# Editing a helical minibinder against a response regulatory domain

The target is a response regulatory domain-containing protein from Pseudomonadota: MMSPKKKILVIDDDEAVFGFLHIKIGYLYELVTTTEPELALDLAVSEAPDLVLCDIDMPGKSGGDLAVEFLECEALRHIPFAYLTSFVSPQEVRDLRGNVGGRRGLAKTTQAPEMIQIIEQLLH

The starting binder is a 63-residue minibinder: MMTEEERRRERRFKFLIEMLPELIEIQEEVEENMEDEEEREEFLEEIAEIMEKVIERLRRLRQ

This is the structural model for those sequences.
Amino acid sequence: MMSPKKKILVIDDDEAVFGFLHIKIGYLYELVTTTEPELALDLAVSEAPDLVLCDIDMPGKSGGDLAVEFLECEALRHIPFAYLTSFVSPQEVRDLRGNVGGRRGLAKTTQAPEMIQIIEQLLH
Amino acid sequence: MMTEEERRRERRFKFLIEMLPELIEIQEEVEENMEDEEEREEFLEEIAEIMEKVIERLRRLRQ
Repeated sequence: MMSPKKKILVIDDDEAVFGFLHIKIGYLYELVTTTEPELALDLAVSEAPDLVLCDIDMPGKSGGDLAVEFLECEALRHIPFAYLTSFVSPQEVRDLRGNVGGRRGLAKTTQAPEMIQIIEQLLH
Repeated sequence: MMTEEERRRERRFKFLIEMLPELIEIQEEVEENMEDEEEREEFLEEIAEIMEKVIERLRRLRQ
């Protein structure tokens, strides 16, 4: 009996990110996506993801705002929350030892093997 | 002097440009190594659709 795939909620106002992630990691993980940060908490409650990857750089409600909202919600604060960002390169994330803006971060341009490694770390 | 929206636009343009070489590498790997013809054709179509969307967005951001 195979275990179900881990579920990742991806929040980014640019839909191109979702297709790119699907090609790189969709064979390993179930991706639930939204371009609307205002829907993120409701989706997280209904979908019960194992990890949240959230863009920092969104108009209106930022990734930082969402990080606070997830932490303040008792039903959601147990879910690992990391930034998926274009602010930094993969090398800059490594130079920061994975800490972007006080939280774990992942560059959008990270190559698939390293991206999977980081996601597996976040899921533990 | 660049506004915050112009900086965001530049970051998105750079990200989209960086996606294309990786998509091309994946496309080549699938063409060379995926043995099941039906599965290969489906995945190549999916990659092509994503590449078209990326190119369309690059064109819009140039304006």

The site on the target has a helical part, including A16, V17, G19, F20, H22, I23 and K24, that offers a largely nonpolar surface. Nearby loops supply the acidic D13, D14 and D57, along with P59, F87 and the stretch from K108 to Q111. The binder faces the site with two helices. Helix 1 runs from the acidic loops across target F20, while helix 2 lies mainly against target G19, H22 and I23.

All structures and binding effects here are computed by a model, and none is an experimental measurement. Each candidate is made from the current lead, meaning the best design so far, and compared with it.

## R11L

R11L, in binder helix 1, is expected to reduce affinity. The arginine forms a salt bridge with target D57 and rests against target F87. Leucine is shorter, branched and uncharged, so it may suit this partly polar spot poorly. The model cannot place the candidate with confidence, which leaves the cause open, and the starting design remains the lead.

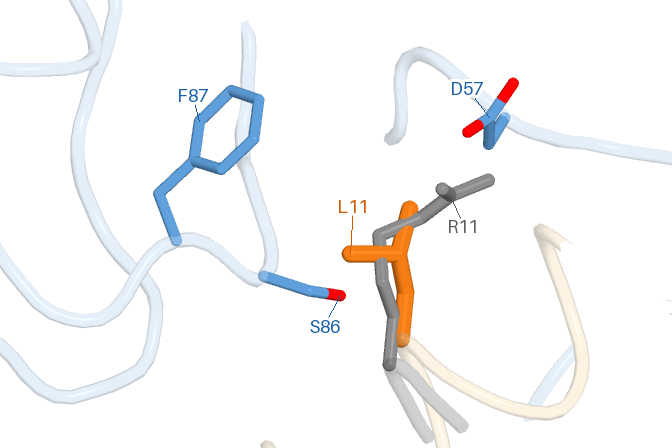
R11L beside target D57, S86 and F87, with the old side chain in gray, the new one in orange and target residues in blue. Here and below, any dashes link polar atoms that lie close in one sampled model; the description keeps to bonds found in a majority of the models.

## E46K

Reversing a charge in helix 2 with E46K gives a predicted loss. The glutamate hydrogen-bonds to target H22 and lies against both H22 and I23. Lysine cannot accept a hydrogen bond and may be a poor neighbor for the histidine, though no reliable pose is available to check this. E46 stays.

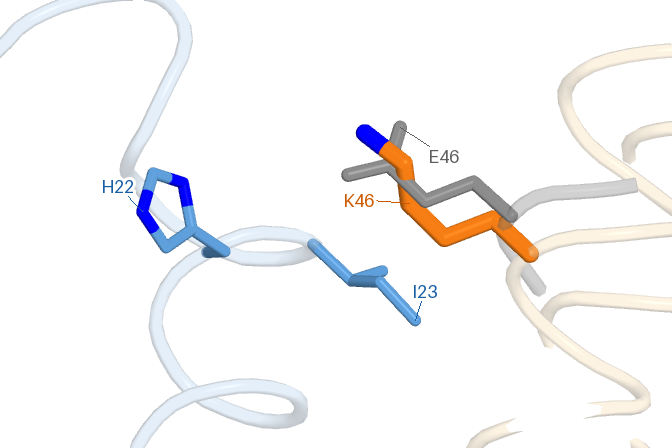
E46K with target H22 and I23.

## I26M

The I26M candidate is predicted to bind worse. In helix 1, the isoleucine makes a hydrophobic contact with target I23. Methionine is also nonpolar, but it is unbranched and more flexible, so the compact shape of isoleucine may matter. That is tentative because the new complex is modelled with little confidence. The lead is unchanged.

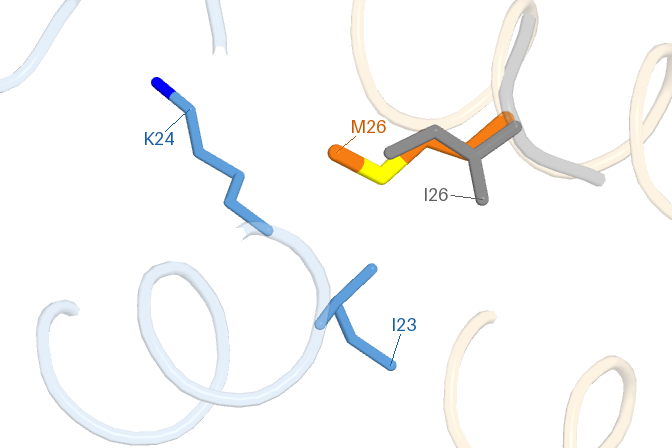
I26M near target I23 and K24.

## E46Y

With E46Y, predicted binding is about the same. Tyrosine gives up the hydrogen bond to target H22 but still lies against H22 and I23. Its broad ring plausibly makes up for the missing polar contact, suggesting that this position can work without a negative charge. With no advantage, the edit is not carried forward.

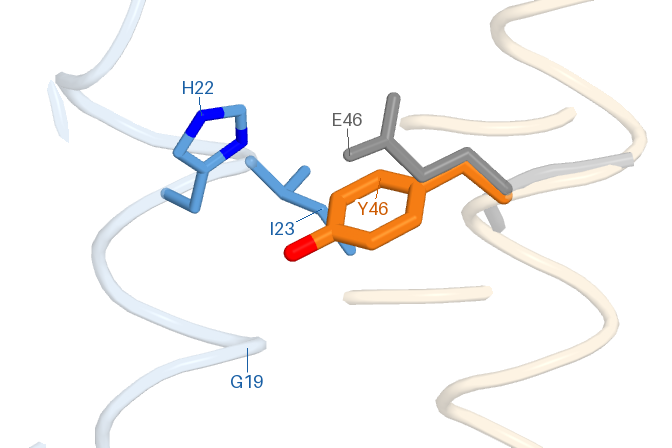
E46Y alongside target G19, H22 and I23.

## R12F

R12F is inferior by the score. This helix 1 arginine forms salt bridges with target D13 and D14 and also leans on D14. Phenylalanine supplies bulk but cannot compensate those carboxylates, a likely problem on such an acidic loop. The candidate's pose is uncertain, and the lead keeps its arginine.

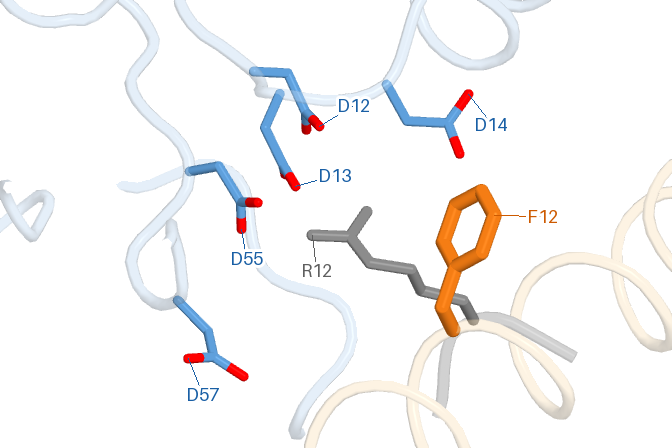
R12F among target D12, D13, D14, D55 and D57.

## R12V

Putting a small side chain at the same position, R12V, is also expected to reduce affinity. Again the model finds no dependable binding arrangement to replace the one with bridges to target D13 and D14. Since large and small nonpolar residues both fare worse, the missing positive charge is a likelier cause than size. R12 is retained.

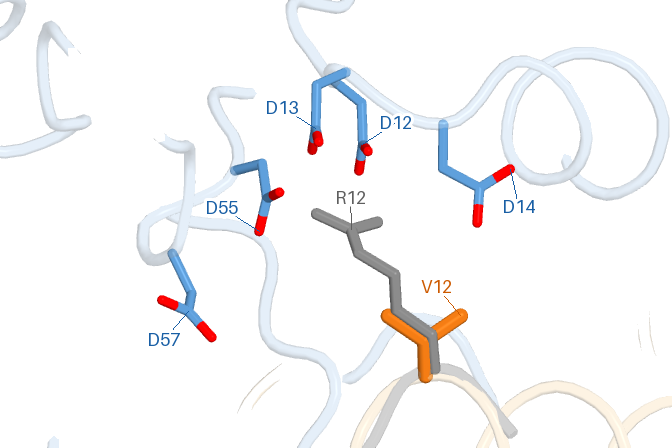
R12V at the acidic patch of target D12, D13, D14, D55 and D57.

## E22Q

E22Q, in helix 1, brings a predicted gain. The glutamate forms a salt bridge with target K24 and lies against F20, K24 and Q111. Glutamine keeps the F20 and Q111 contacts, meets K24 through a hydrogen bond, and adds a hydrogen bond to the backbone of target T109.

An amide can both donate and accept hydrogen bonds, whereas a carboxylate only accepts. That probably lets glutamine satisfy both partners, and a neutral group should also be cheaper to shield from water beside F20. This candidate becomes the current lead.

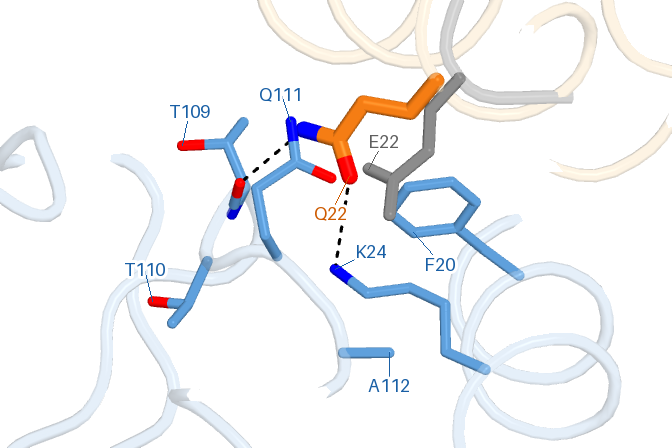
E22Q with target F20, K24, T109, T110, Q111 and A112.

## F43E

F43E is predicted to bind worse than the current lead. The phenylalanine in helix 2 sits against target I23, which the glutamate only grazes. Binder E46 picks up a contact with I23, but that apparently does not make up for exchanging a nonpolar ring for a charge next to a hydrophobic side chain. The edit is dropped.

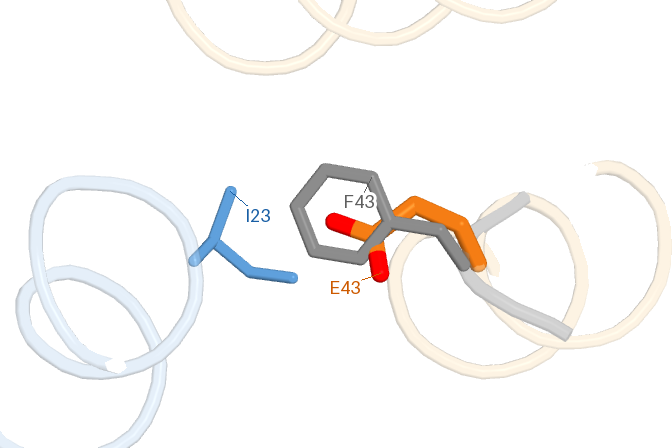
F43E next to target I23.

## E46A

Trimming the side chain with E46A produces a predicted loss. In the current lead, the glutamate hydrogen-bonds to target H22. Alanine loses that bond and makes only marginal contact with target I23. Together with the lysine and tyrosine results, this suggests that the position needs enough reach to engage H22, with chemistry the histidine accepts. E46 stays in place.

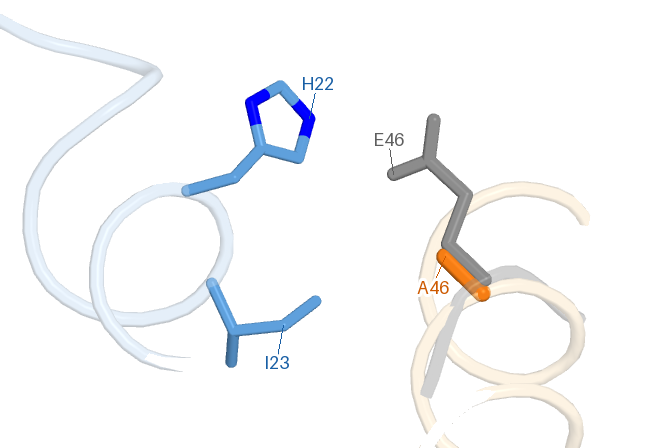
E46A opposite target H22 and I23.

## R11Q

R11Q is expected to reduce affinity. Glutamine preserves the contact with target F87 but loses the salt bridge to target D57. In this lead the charge pair may be contributing something that a neutral amide does not replace, and touching F87 is not enough to hold the score. The arginine is kept.

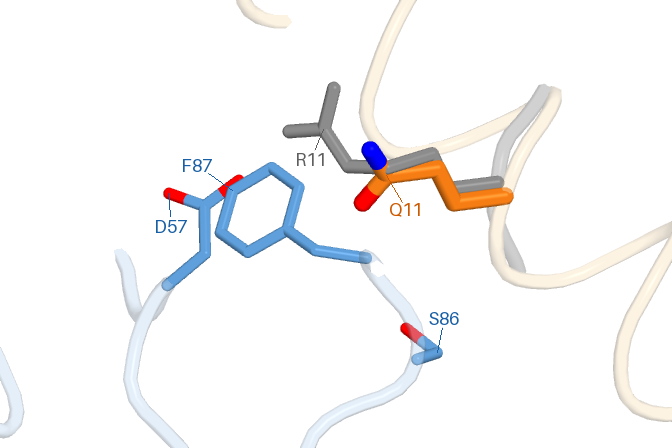
R11Q near target D57, S86 and F87.

## R57L

R57L, in helix 2, leaves predicted affinity essentially unchanged. The binder's arginine forms salt bridges with target D14 and E15, while leucine just brushes target A16. Elsewhere, binder L16 gains a contact with target F20, binder M19 with target T109, and binder I26 with target K24, while binder Q22 loses its packing on target F20.

These shifts may offset the lost bridges, or the bridges may be worth little, as is common for solvent-exposed charge pairs. The lead remains as it is.

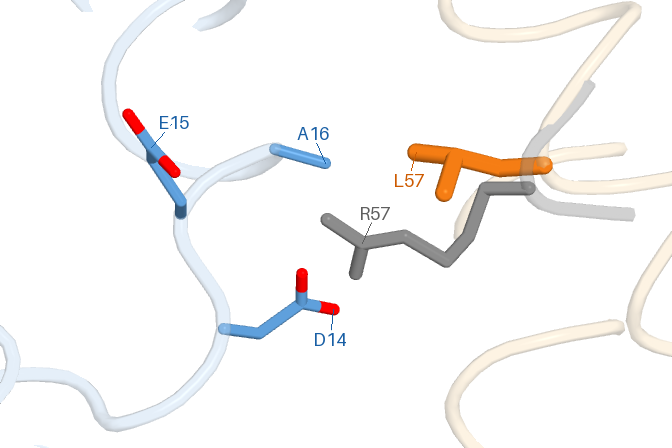
R57L with target D14, E15 and A16.

## F15L

F15L, in helix 1, yields a large predicted gain. The phenylalanine touches target V17, F20, K108 and T109, and leucine keeps only the K108 contact. However, binder M19 now reaches target A16 and V17, and binder I26 reaches target K24.

One reading is that the rigid ring crowds this spot, and that the smaller leucine lets its neighbors settle against the target helix. The contacts do not prove that, but they do show why a side chain should not be judged only by how much it touches. F15L joins E22Q in the current lead.

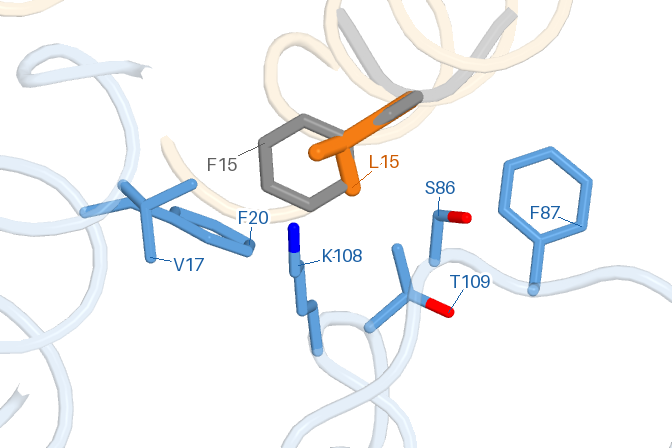
F15L among target V17, F20, S86, F87, K108 and T109.

## I50F

I50F is expected to enhance affinity. The isoleucine in helix 2 contacts target G19 and I23, and phenylalanine keeps both while extending to target A16 and F20. Glycine has no side chain, so G19 leaves a shallow hollow on the target helix that a flat ring can plausibly cover.

Binder M19 loses its contact with target V17, and binder I26 loses target K24, but the wider nonpolar coverage seems to outweigh this. The current lead now carries E22Q, F15L and I50F.

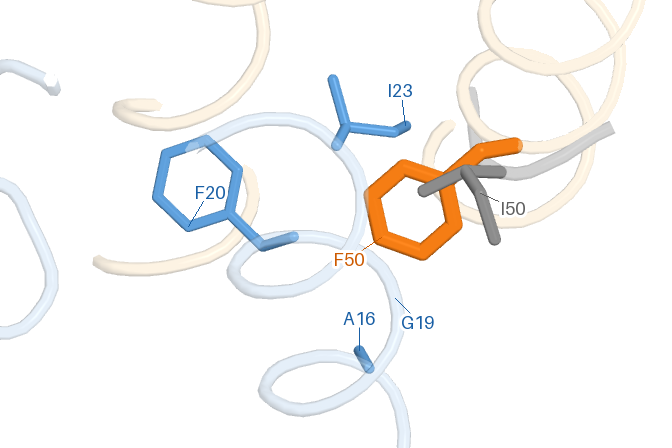
I50F against target A16, G19, F20 and I23.

## Q22Y

The Q22Y candidate is predicted to bind far worse. Tyrosine lies against target F20, T109 and Q111, but the glutamine's hydrogen bonds to K24 and the T109 backbone are both gone. Binder E18 also loses its contact with target T109. The ring probably takes up too much room by this loop while leaving its polar groups without a partner. Q22 stays.

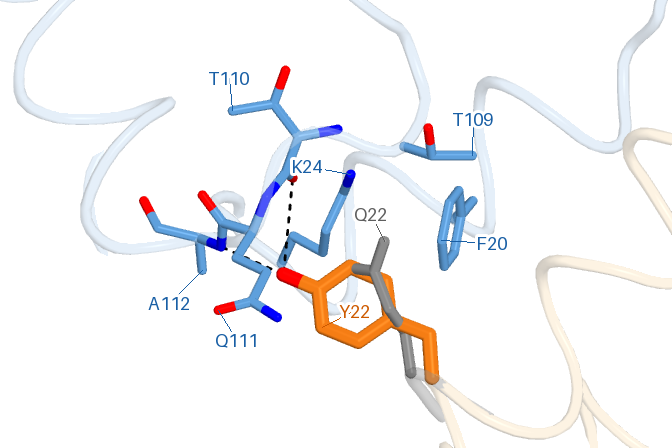
Q22Y with target F20, K24, T109, T110, Q111 and A112.

## R12K

R12K scores about level with the current lead. Lysine keeps the salt bridge to target D13 but loses both the bridge and the packing with target D14. Set beside phenylalanine and valine, this suggests that a positive charge near the acidic loop matters more than arginine's exact set of contacts. The lead retains R12.

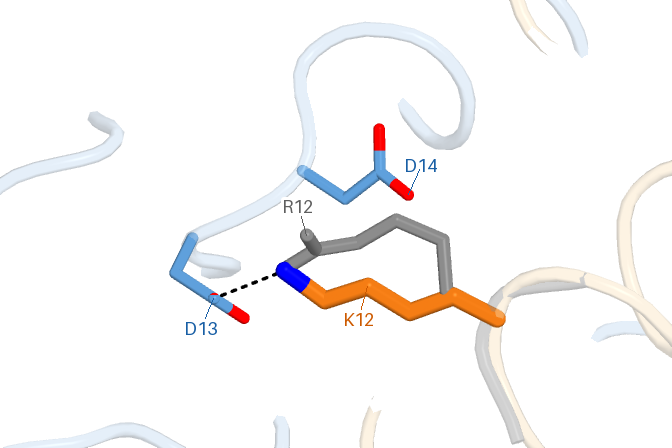
R12K facing target D13 and D14.

## K14L

No clear change in affinity is predicted for K14L. Neither lysine nor leucine makes a persistent target contact from this helix 1 position. Added hydrophobicity is unlikely to help where there is nothing to bury it against, and the edit is not adopted.

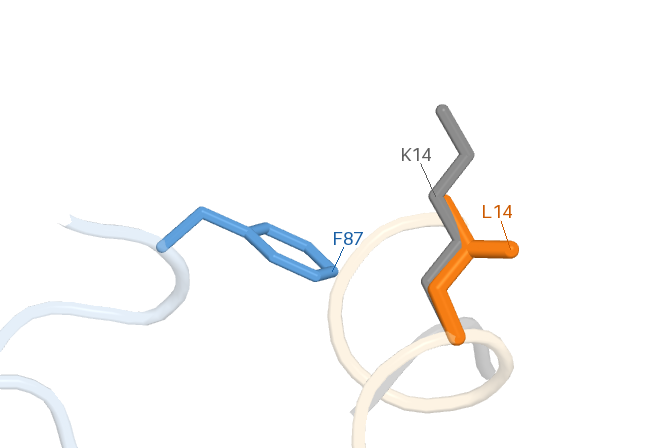
K14L with target F87.

## E38A

E38A, in helix 2, is about neutral by the score. The glutamate has no stable contact with the target, and neither does the alanine. Alanine generally suits helices, but here it offers no predicted binding benefit, so the lead is unchanged.

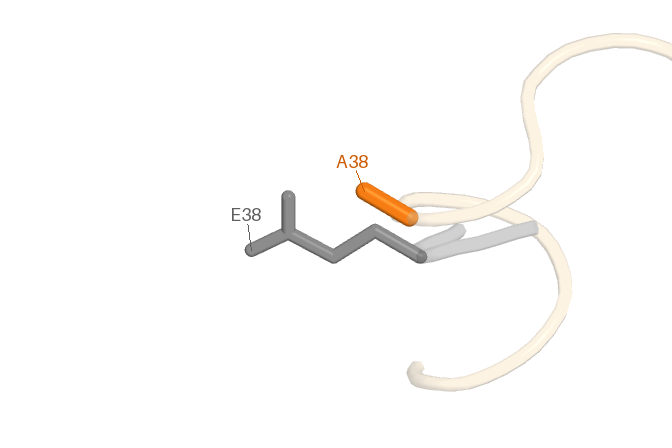
E38A, with no target residue close enough to be drawn.

## Q22N

Shortening the amide side chain with Q22N gives a predicted loss. Asparagine still touches target F20 and hydrogen-bonds to the T109 backbone, but it loses the hydrogen bond to K24 and the contact with Q111. Binder E25 gains a hydrogen bond to target Q111, and binder I26 touches target K24, without restoring the score.

Glutamine's extra methylene appears to be what lets it span K24 and the T109 backbone. Asparagine is also less favorable in helices. Q22 is kept.

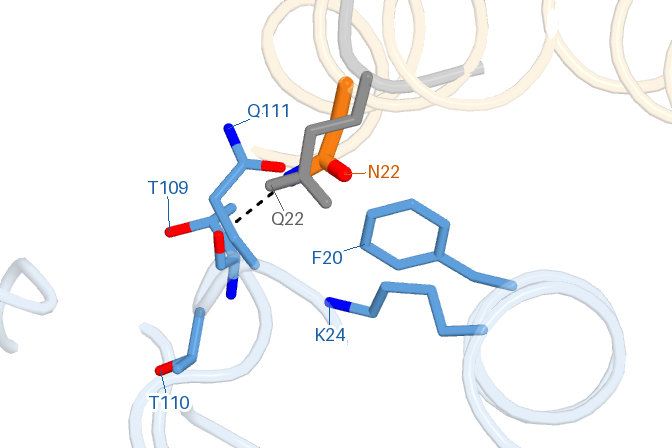
Q22N near target F20, K24, T109, T110 and Q111.

## R11Y

R11Y is predicted to bind about as well as the current lead. The arginine's salt bridge to target D57 and its contact with F87 both disappear, and tyrosine makes no lasting target contact. The contacts do not explain why this is tolerated when leucine and glutamine are not. Those edits were made on earlier leads, so context may matter, but the bridge cannot be called essential. R11 stays.

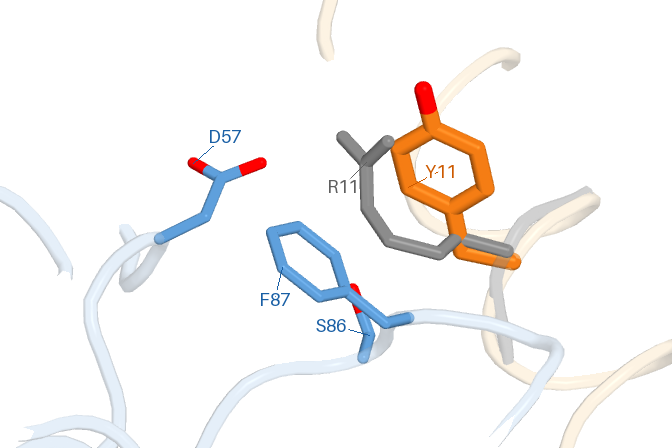
R11Y beside target D57, S86 and F87.

## The final design

The best design overall carries F15L, E22Q and I50F: MMTEEERRRERRFKLLIEMLPQLIEIQEEVEENMEDEEEREEFLEEIAEFMEKVIERLRRLRQ

It is predicted to bind far better than the starting design, and its interface is modelled with confidence. One possible blemish is binder E4, which sits near the like-charged target D57 and has not been edited.

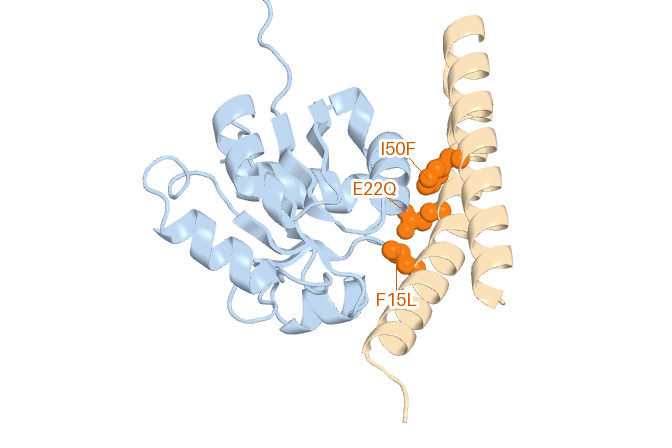
The whole final complex, with the target in pale blue, the binder in pale orange and the side chains that differ from the start as orange spheres.

## What this target wants from a binder

The predictions favor a well-fitted nonpolar surface over target A16, G19, F20 and I23, supplied by binder M19, L23, I26, F43, I47 and F50. Size preferences are local: an aromatic ring is favored at binder position 50, over target G19, while leucine is strongly favored over phenylalanine at position 15. Methionine at 26 and glutamate at 43 are best avoided.

At binder position 22, the model prefers glutamine, a neutral amide long enough to link target K24 with the T109 backbone. Glutamate and asparagine score lower, and tyrosine much lower. Binder position 46, facing target H22, accepts glutamate or tyrosine, but lysine and alanine bring predicted losses.

Near the acidic loops, the predictions favor arginine or lysine at binder position 12 over a nonpolar residue. Binder R8 and R11 both pair with target D57, and arginine is a reasonable default at 11, although tyrosine scores similarly. Binder positions 14, 38 and 57 tolerate the edits tried, with no predicted gain.